Researcher: The target is a galectin domain-containing protein from Clostridium, possibly just one domain of it: MIVKLVTILAKVSEGYKVTIHINGENIVAEWVGKKPKENREYDVELDIDDHFAWGDNIFLSTEKSSLISQDDNHINIVAKLNFNYDDNHASINVNGSIVLIELKGIHHDVFDEWVNLKCTKVKVYDTNL

The starting design is a 77-residue minibinder: SREARRERLIERFRRALISAAEGIIFVELLEFRRELDRRGLPYEERRRRSAEFRRPLREFLQGIMQARLREFKRSLD

Predicted complex (target, then binder):
């Protein structure tokens, strides 16, 4: 996924708190790794460590396109969910990037359903390619 | 132009390598997390161990993919 590094806000334990420009929106994310350069584009992998509970911080969306935005308290993502209940594994497709998430509180399979996710933090990793 | 075509081919191959690396990480991490779940580990421990597993896997794949990208670039000369 292509992002633009807008601003480095602070150093944190595993890297840097940053503002990135992604899909027309600015969000605050955690850059894991070496200090990035401001005003530079990177191809990144996303990671989301929230424990998602169905009906709380993840729920069906009427929006049918990938979105990433930020409000005062959350990073809001609209993405396609695939959940295999028997294997207890969930993934979302964010603009063609597949992100593995932890999901509880749903007791059946979900195939390519659009969901809203309210995330507390998004981590980004440079692909270095 | 010939140079523009070369750059388009390189970019398409780079995108394919990134996608392949993401797929491999997804499969390996999924299998690793299934094992942790079978052991009954709590969520926070599974999250911590998954991050520790994912980091060296990502670094390993980046090394391989960088080498393949260099080989591809040379094949276009």
């Amino acid at each position: 996924m292509i992002v633009k590094l807008v601003t480095i806000l602070a150093k944190v334990s595993e890297g840097y708190k940053v503002t990135i420009h992604i899909n027309g929106e600015n969000i605050v994310a955690e850059w894991v790794g070496k200090k990035p350069k401001e005003n530079r584009e990177y191809d990144v992998e996303l990671d989301i460590d929230d424990h998602f509970a169905w009906g709380d911080n993840i729920f069906l969306s009427t929006e049918k396109s990938s979105l990433i935005s930020q409000d005062d308290n959350h990073i809001n993502i609209v993405a396609k969910l695939n959940f295999n209940y028997d294997d207890n594994h969930a993934s979302i497709n964010v603009n063609g990037s597949i992100v593995l998430i932890e999901l509880k509180g749903i007791h059946h399979d979900v195939f390519d359903e659009w969901v809203n996710l309210k995330c507390t933090k998004v981590k980004v990793y440079d692909t270095n390619l | 132009s010939r140079e523009a075509r070369r750059e388009r081919l390189i970019e398409r191959f780079r995108r394919a390598l990134i996608s392949a690396a993401e797929g491999i990480i997804f499969v390996e991490l999924l299998e690793f997390r299934r094992e942790l779940d079978r052991r009954g580990l709590p969520y926070e421990e599974r999250r911590r161990r998954s991050a520790e597993f994912r980091r060296p896997l990502r670094e390993f794949l980046q090394g391989i993919m960088q080498a393949r990208l260099r080989e591809f670039k040379r094949s276009l000369d």

How does it sit?

Modeller: Two helices lie across the target's strands and loops. On the first, binder I18 meets target D43, T127 and L129, while binder F26, L29 and L30 cover a patch formed by H89, S91, I98 and L100. On the second, arginines pair with the target's E45, D47 and E102, and glutamines hydrogen-bond to its backbone near the chain's end. All structures and binding outcomes here are computed, not measured.

Researcher: What does L29F/R33Y do to the binder?

Modeller: Predicted affinity is far lower. Both original residues rest on target L100, and R33 also bonds to the I101 backbone and forms a salt bridge with E102. The candidate has no reliable placement. Crowding by the rings or loss of charge could be responsible, but the edits can't be separated.

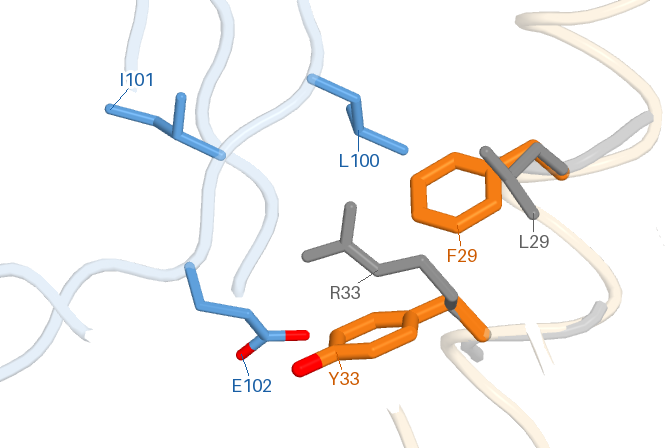
L29F/R33Y laid onto the earlier pose by target L100, I101 and E102, with old side chains gray, new ones orange and target residues blue. These views use one predicted model apiece and draw its polar contacts as dashes; only those that persist from model to model count as bonds in the text.

Researcher: And V27D?

Modeller: Predicted affinity is essentially unchanged. Neither valine nor aspartate keeps up any contact with the target, which probably explains why the added charge is tolerated. The starting design remains the parent sequence.

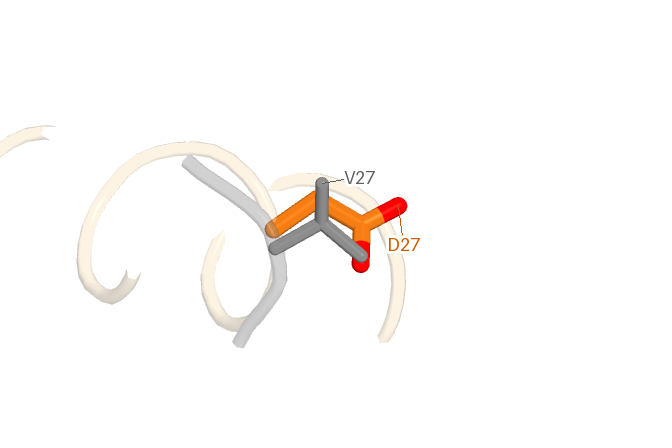
V27D, with no target residue near enough to be drawn.

Researcher: What about Y43F, in the second helix?

Modeller: That candidate is expected to be a stronger binder. Tyrosine hydrogen-bonds to the backbone of target D49 and H51. Phenylalanine gives up those bonds but stays against H51 and E102 and adds D50, while binder R34 shifts its packing from D87 to H89. The ring may settle better without a hydroxyl to accommodate. Y43F joins the parent sequence.

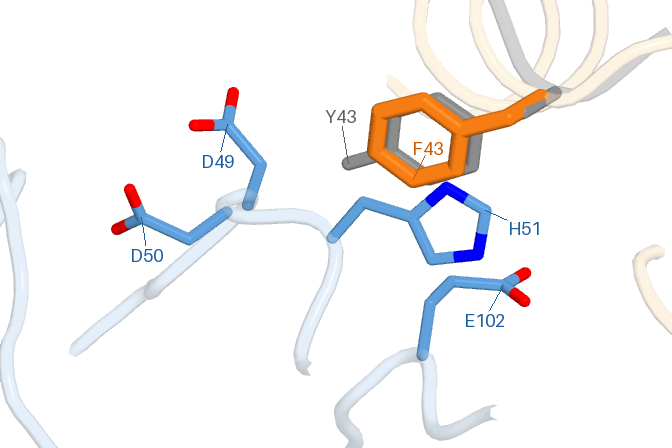
Y43F beside target D49, D50, H51 and E102.

Researcher: How does reversing a charge with E22K fare?

Modeller: Predicted affinity is lower. Binder E22 lies against target E45 and close to D43, both negative like itself, so lysine looks attractive on paper. Yet it only leans on E45, forming no salt bridge, and binder R34 moves back from H89 to D87. These contacts don't explain the decline.

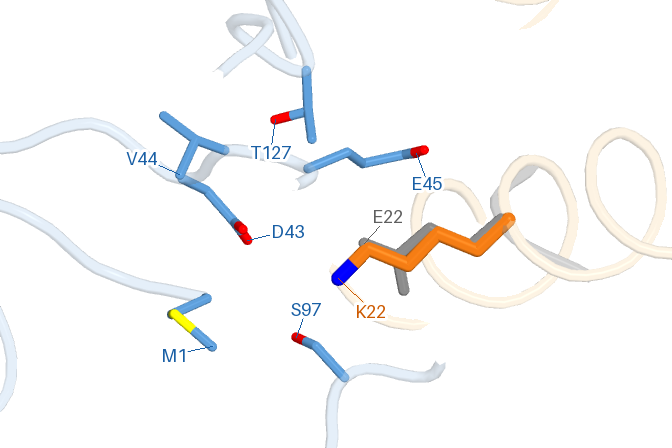
E22K among target residues including D43, V44, E45 and T127.

Researcher: What happens with Q66L?

Modeller: It is expected to be a much weaker binder. The glutamine hydrogen-bonds to the backbone of target N128, which a leucine side chain cannot do, and the candidate finds no dependable binding position. That bond plausibly secures this end of the second helix.

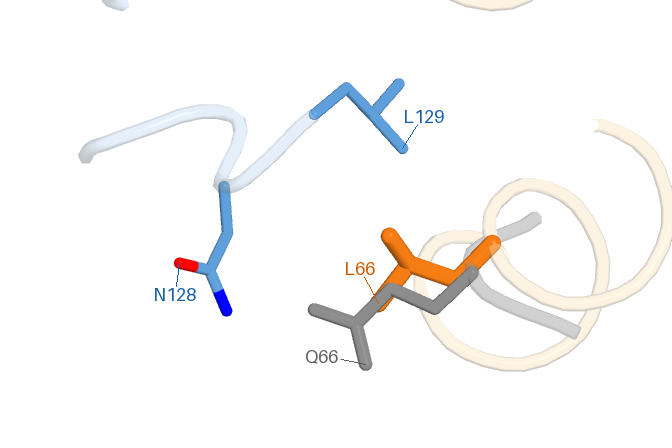
Q66L next to target N128 and L129.

Researcher: And L30E, back in the first helix?

Modeller: Predicted affinity drops steeply. Leucine nestles against target H89 and L100, whereas with glutamate the docking becomes uncertain. A likely reason is the cost of pushing a charged group, which prefers water, onto a greasy patch with acidic D87 nearby.

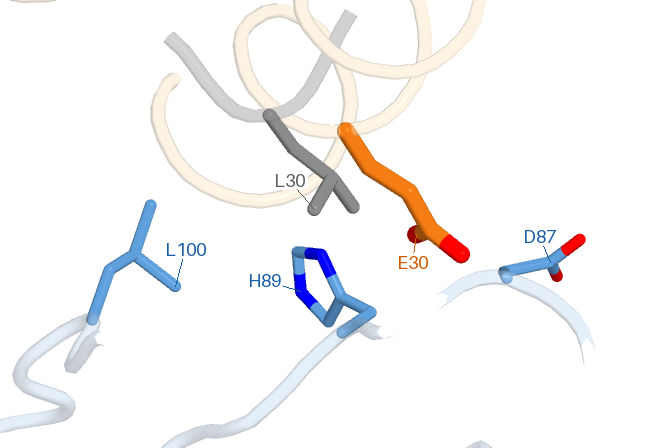
L30E with target D87, H89 and L100.

Researcher: Does R55N make a difference?

Modeller: Predicted affinity stays about level. Arginine forms a salt bridge with target E14, while the shorter asparagine only grazes Y125. That bridge seems dispensable, so a drawn contact need not be an important one. The parent sequence keeps R55.

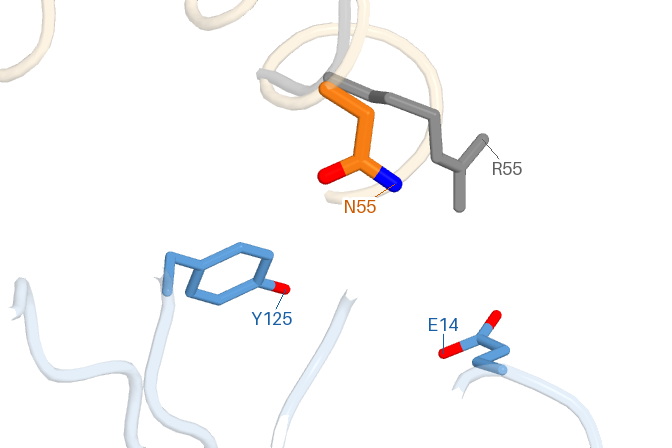
R55N near target E14 and Y125.

Researcher: What about R33M?

Modeller: This is expected to be a far weaker binder. In the parent sequence, R33 lies along target L100. Methionine could in principle do the same, yet no trustworthy complex emerges. Positive charge near E102 may matter, even though the parent sequence shows no steady salt bridge from this position.

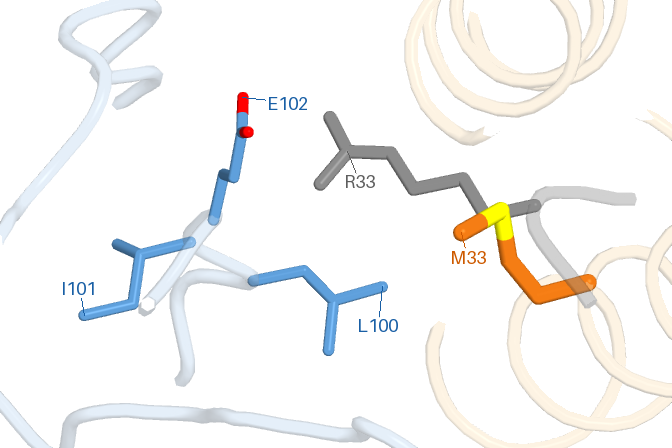
R33M alongside target L100, I101 and E102.

Researcher: And R46L?

Modeller: Predicted affinity is much lower. Binder R46 makes a salt bridge with target E102. Leucine has neither the charge nor the reach, and the binder's placement becomes doubtful. I infer that this pairing helps hold the second helix in place.

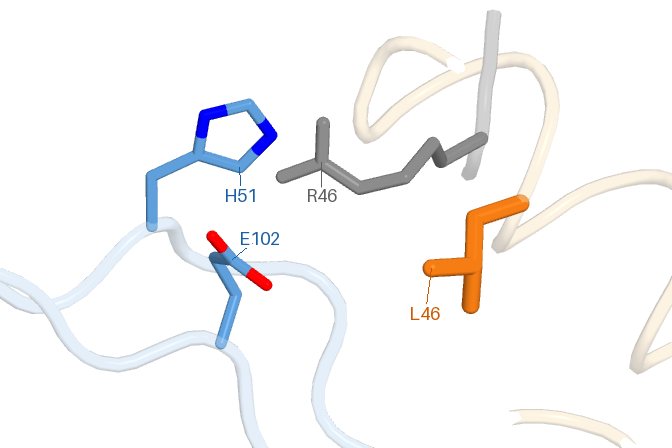
R46L by target H51 and E102.

Researcher: What does E22V give?

Modeller: A much weaker binder is expected. Valine removes the like charge beside target D43 and E45, but the candidate has no clear way of docking. Since lysine also falls short, relieving repulsion isn't enough. Glutamate may offer a useful shape against E45, and valine is also less suited to helices, though neither explanation is established.

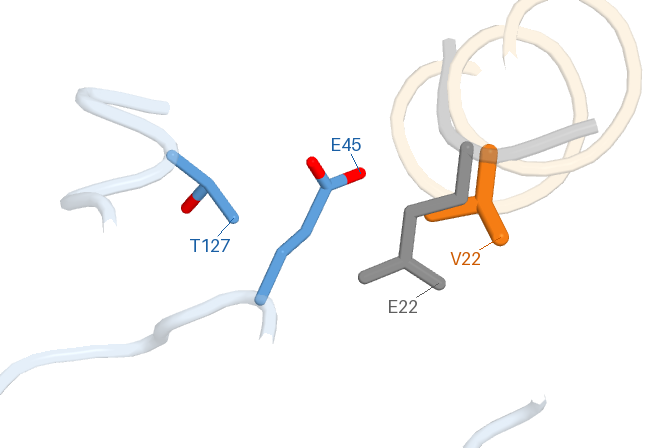
E22V near target E45 and T127.

Researcher: How about R33K/R58Q?

Modeller: Predicted affinity is higher. K33 keeps the contact with target L100 and forms a salt bridge with E102. Q58 still rests on Y125 but gives up arginine's bridge to E45, and binder R54 loses its bridge to D47. The lysine fits the idea that position 33 needs positive charge, though neither edit can take the credit alone. Both enter the parent sequence.

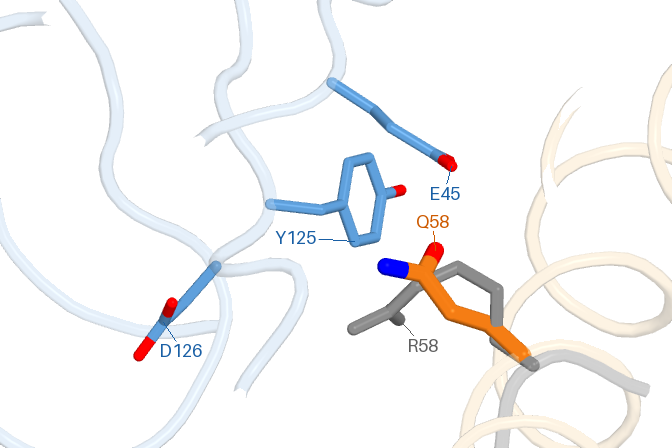
R58Q with target E45, Y125 and D126.

Researcher: What follows from I18N?

Modeller: Predicted affinity falls sharply. Isoleucine fits against target D43, T127 and L129, while asparagine merely brushes E45. The whole binder shifts, and its R47 loses a hydrogen bond to the D49 backbone. This suggests that a branched hydrophobic side chain here helps fix the binder's alignment.

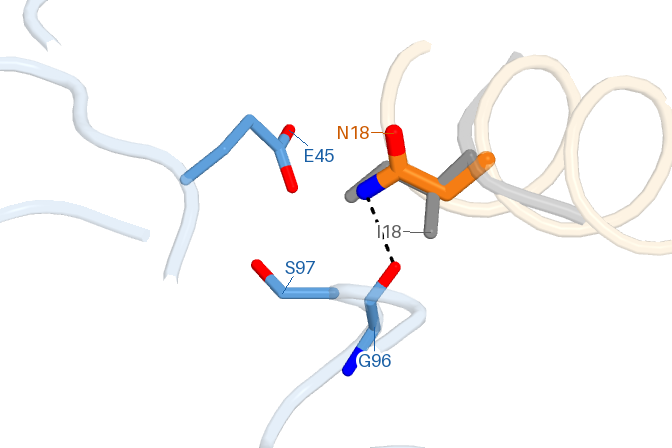
I18N near target E45, G96 and S97, with the old binder laid onto the new pose.

Researcher: And F26Y?

Modeller: The candidate is expected to be a stronger binder. The ring keeps its place on target S91, I98 and L100, and now also touches H89 and hydrogen-bonds to it. Binder R34 gains a bond to the D87 backbone as well. The hydroxyl appears to find a partner without sacrificing hydrophobic packing. Y26 is carried forward.

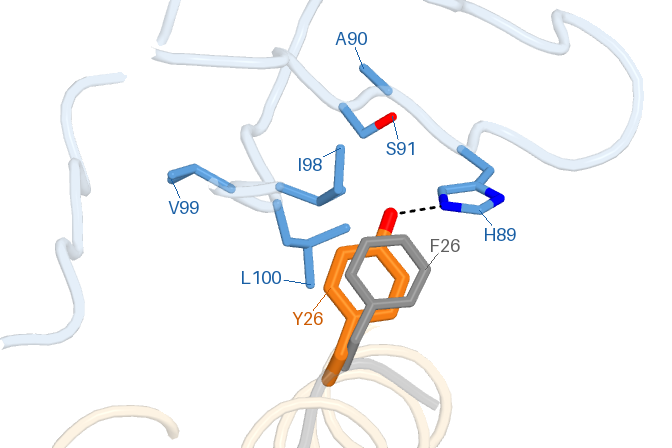
F26Y against target residues including H89, S91, I98 and L100.

Researcher: What does R46L do in this updated parent sequence?

Modeller: Predicted affinity is again far lower. Leucine can't replace the salt bridge to target E102, and the complex is once more poorly defined. Having binder K33 paired with the same glutamate apparently doesn't make R46 redundant.

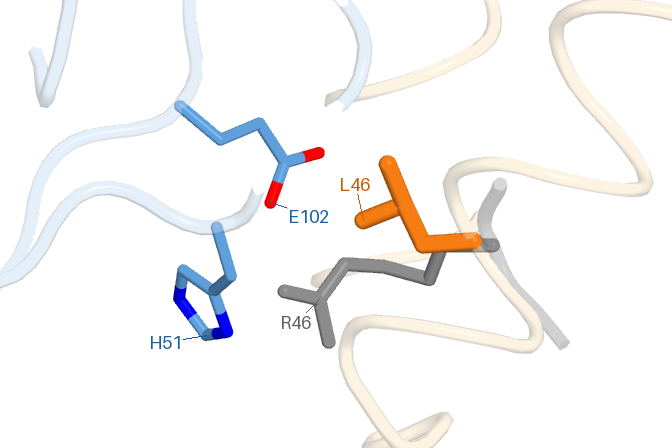
R46L laid onto the earlier pose, beside target H51 and E102.

Researcher: What about F43Y/R46K?

Modeller: It is expected to be a much weaker binder. Yet Y43 regains its hydrogen bonds to the D49 and H51 backbone, and K46 preserves the bridge to target E102. The visible loss is binder R34's bond to D87, which hardly explains so large a drop. Tyrosine already trails phenylalanine in the earlier comparison, but lysine's share is unknown.

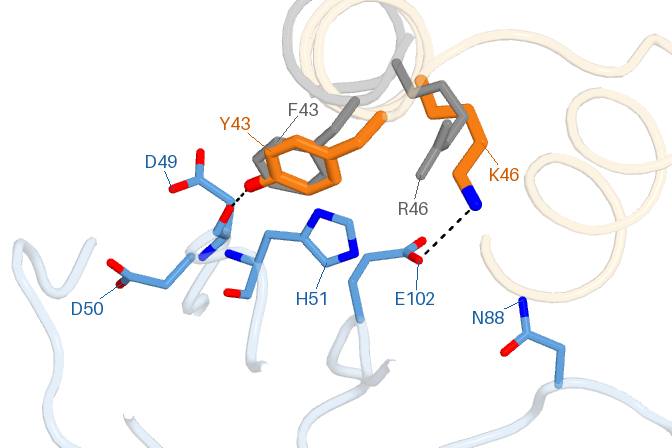
F43Y/R46K with target D49, D50, H51, N88 and E102.

Researcher: And R34Y/R47E?

Modeller: Predicted affinity is far lower. In the parent sequence, R34 bonds to the backbone of target D87 and R47 lies against D49; the candidate has no convincing bound arrangement. Removing positive charges and putting glutamate beside an aspartate probably suits this acidic surface poorly, though either edit could dominate.

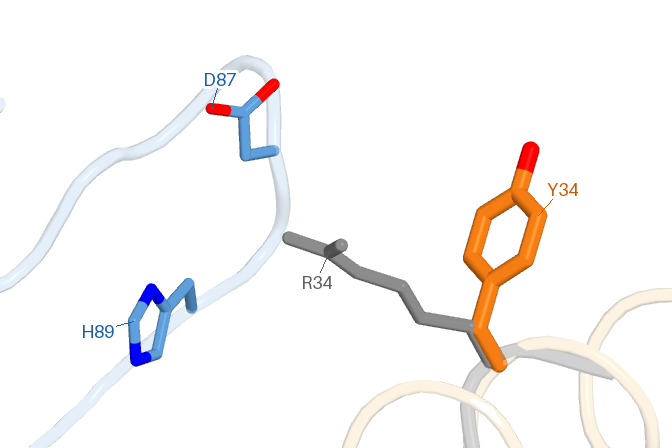
R34Y laid onto the earlier pose, near target D87 and H89.

Researcher: What does I25H do?

Modeller: A far weaker binder is expected. Isoleucine only skims target E45, yet with histidine the binding position becomes unreliable. So light a contact doesn't account for that. Perhaps I25 supports the packing between the binder's own helices.

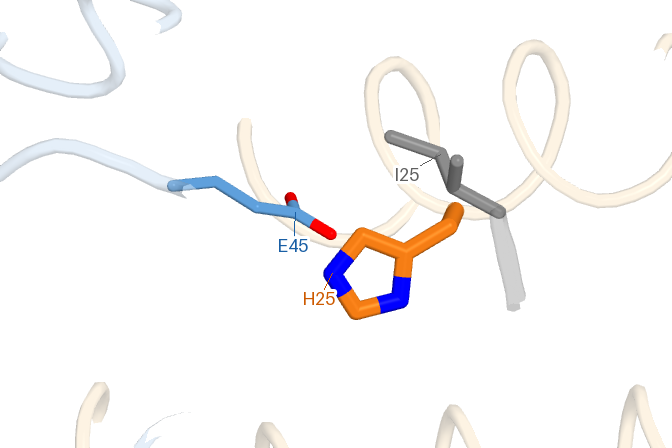
I25H beside target E45.

Researcher: And F43L?

Modeller: Predicted affinity is much lower. Phenylalanine lies against target D50, H51 and E102, while the leucine candidate has no well-defined fit. Hydrophobicity alone seems insufficient here, and the broad, flat ring probably supplies contact that leucine cannot.

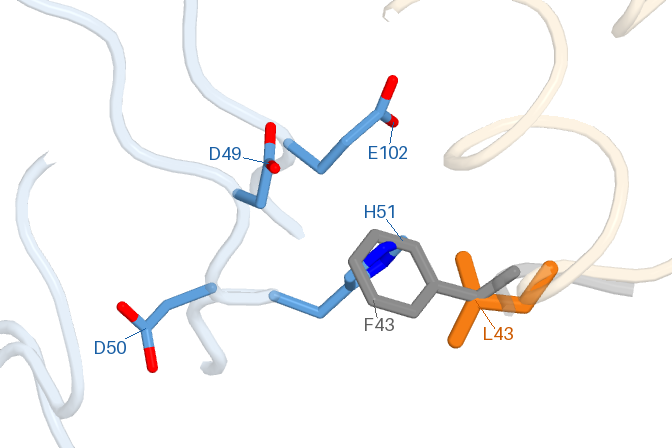
F43L with target D49, D50, H51 and E102.

Researcher: Which design comes out best overall?

Modeller: The one carrying F26Y/R33K/Y43F/R58Q. Its predicted affinity is far higher than the starting design's, and its interface is modelled with confidence.

Its sequence is: SREARRERLIERFRRALISAAEGIIYVELLEFKRELDRRGLPFEERRRRSAEFRRPLQEFLQGIMQARLREFKRSLD

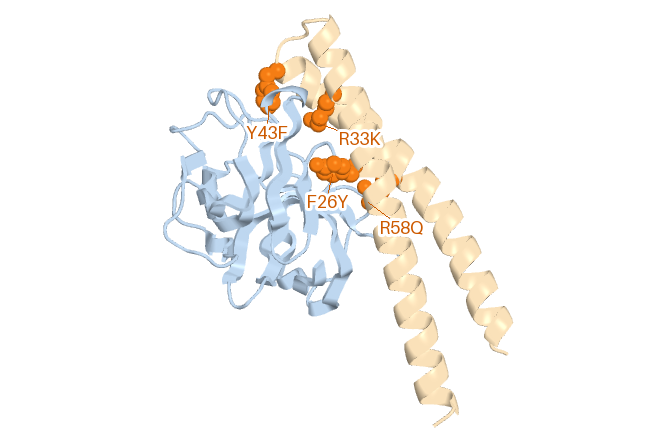
The whole final complex, with the target pale blue, the binder pale orange and side chains that differ from the start as orange spheres.

Researcher: So what does this target want from a binder?

Modeller: The predictions favor hydrophobic anchors bordered by well-placed polar groups. On the binder, that means isoleucine at 18 against target T127 and L129, leucine at 30 against H89 and L100, and tyrosine at 26, covering I98 and L100 while bonding to H89. Position 43 does best with a plain phenylalanine ring against D50, H51 and E102.

They also favor positive charge near target E102, from binder K33 and R46, and glutamine at 66 to bond with the N128 backbone. Q58 and Q62 bond to the D126 backbone in the final model, although neither is tested alone. Binder positions 27 and 55 tolerate the edits tried.

The changes to avoid, on these predictions, are polar replacements at 18 or 30, nonpolar ones at 33, 46 or 66, histidine at 25, and the joint replacement of R34 and R47 with tyrosine and glutamate. E22 is best kept despite its acidic neighbors, since both lysine and valine lower predicted affinity.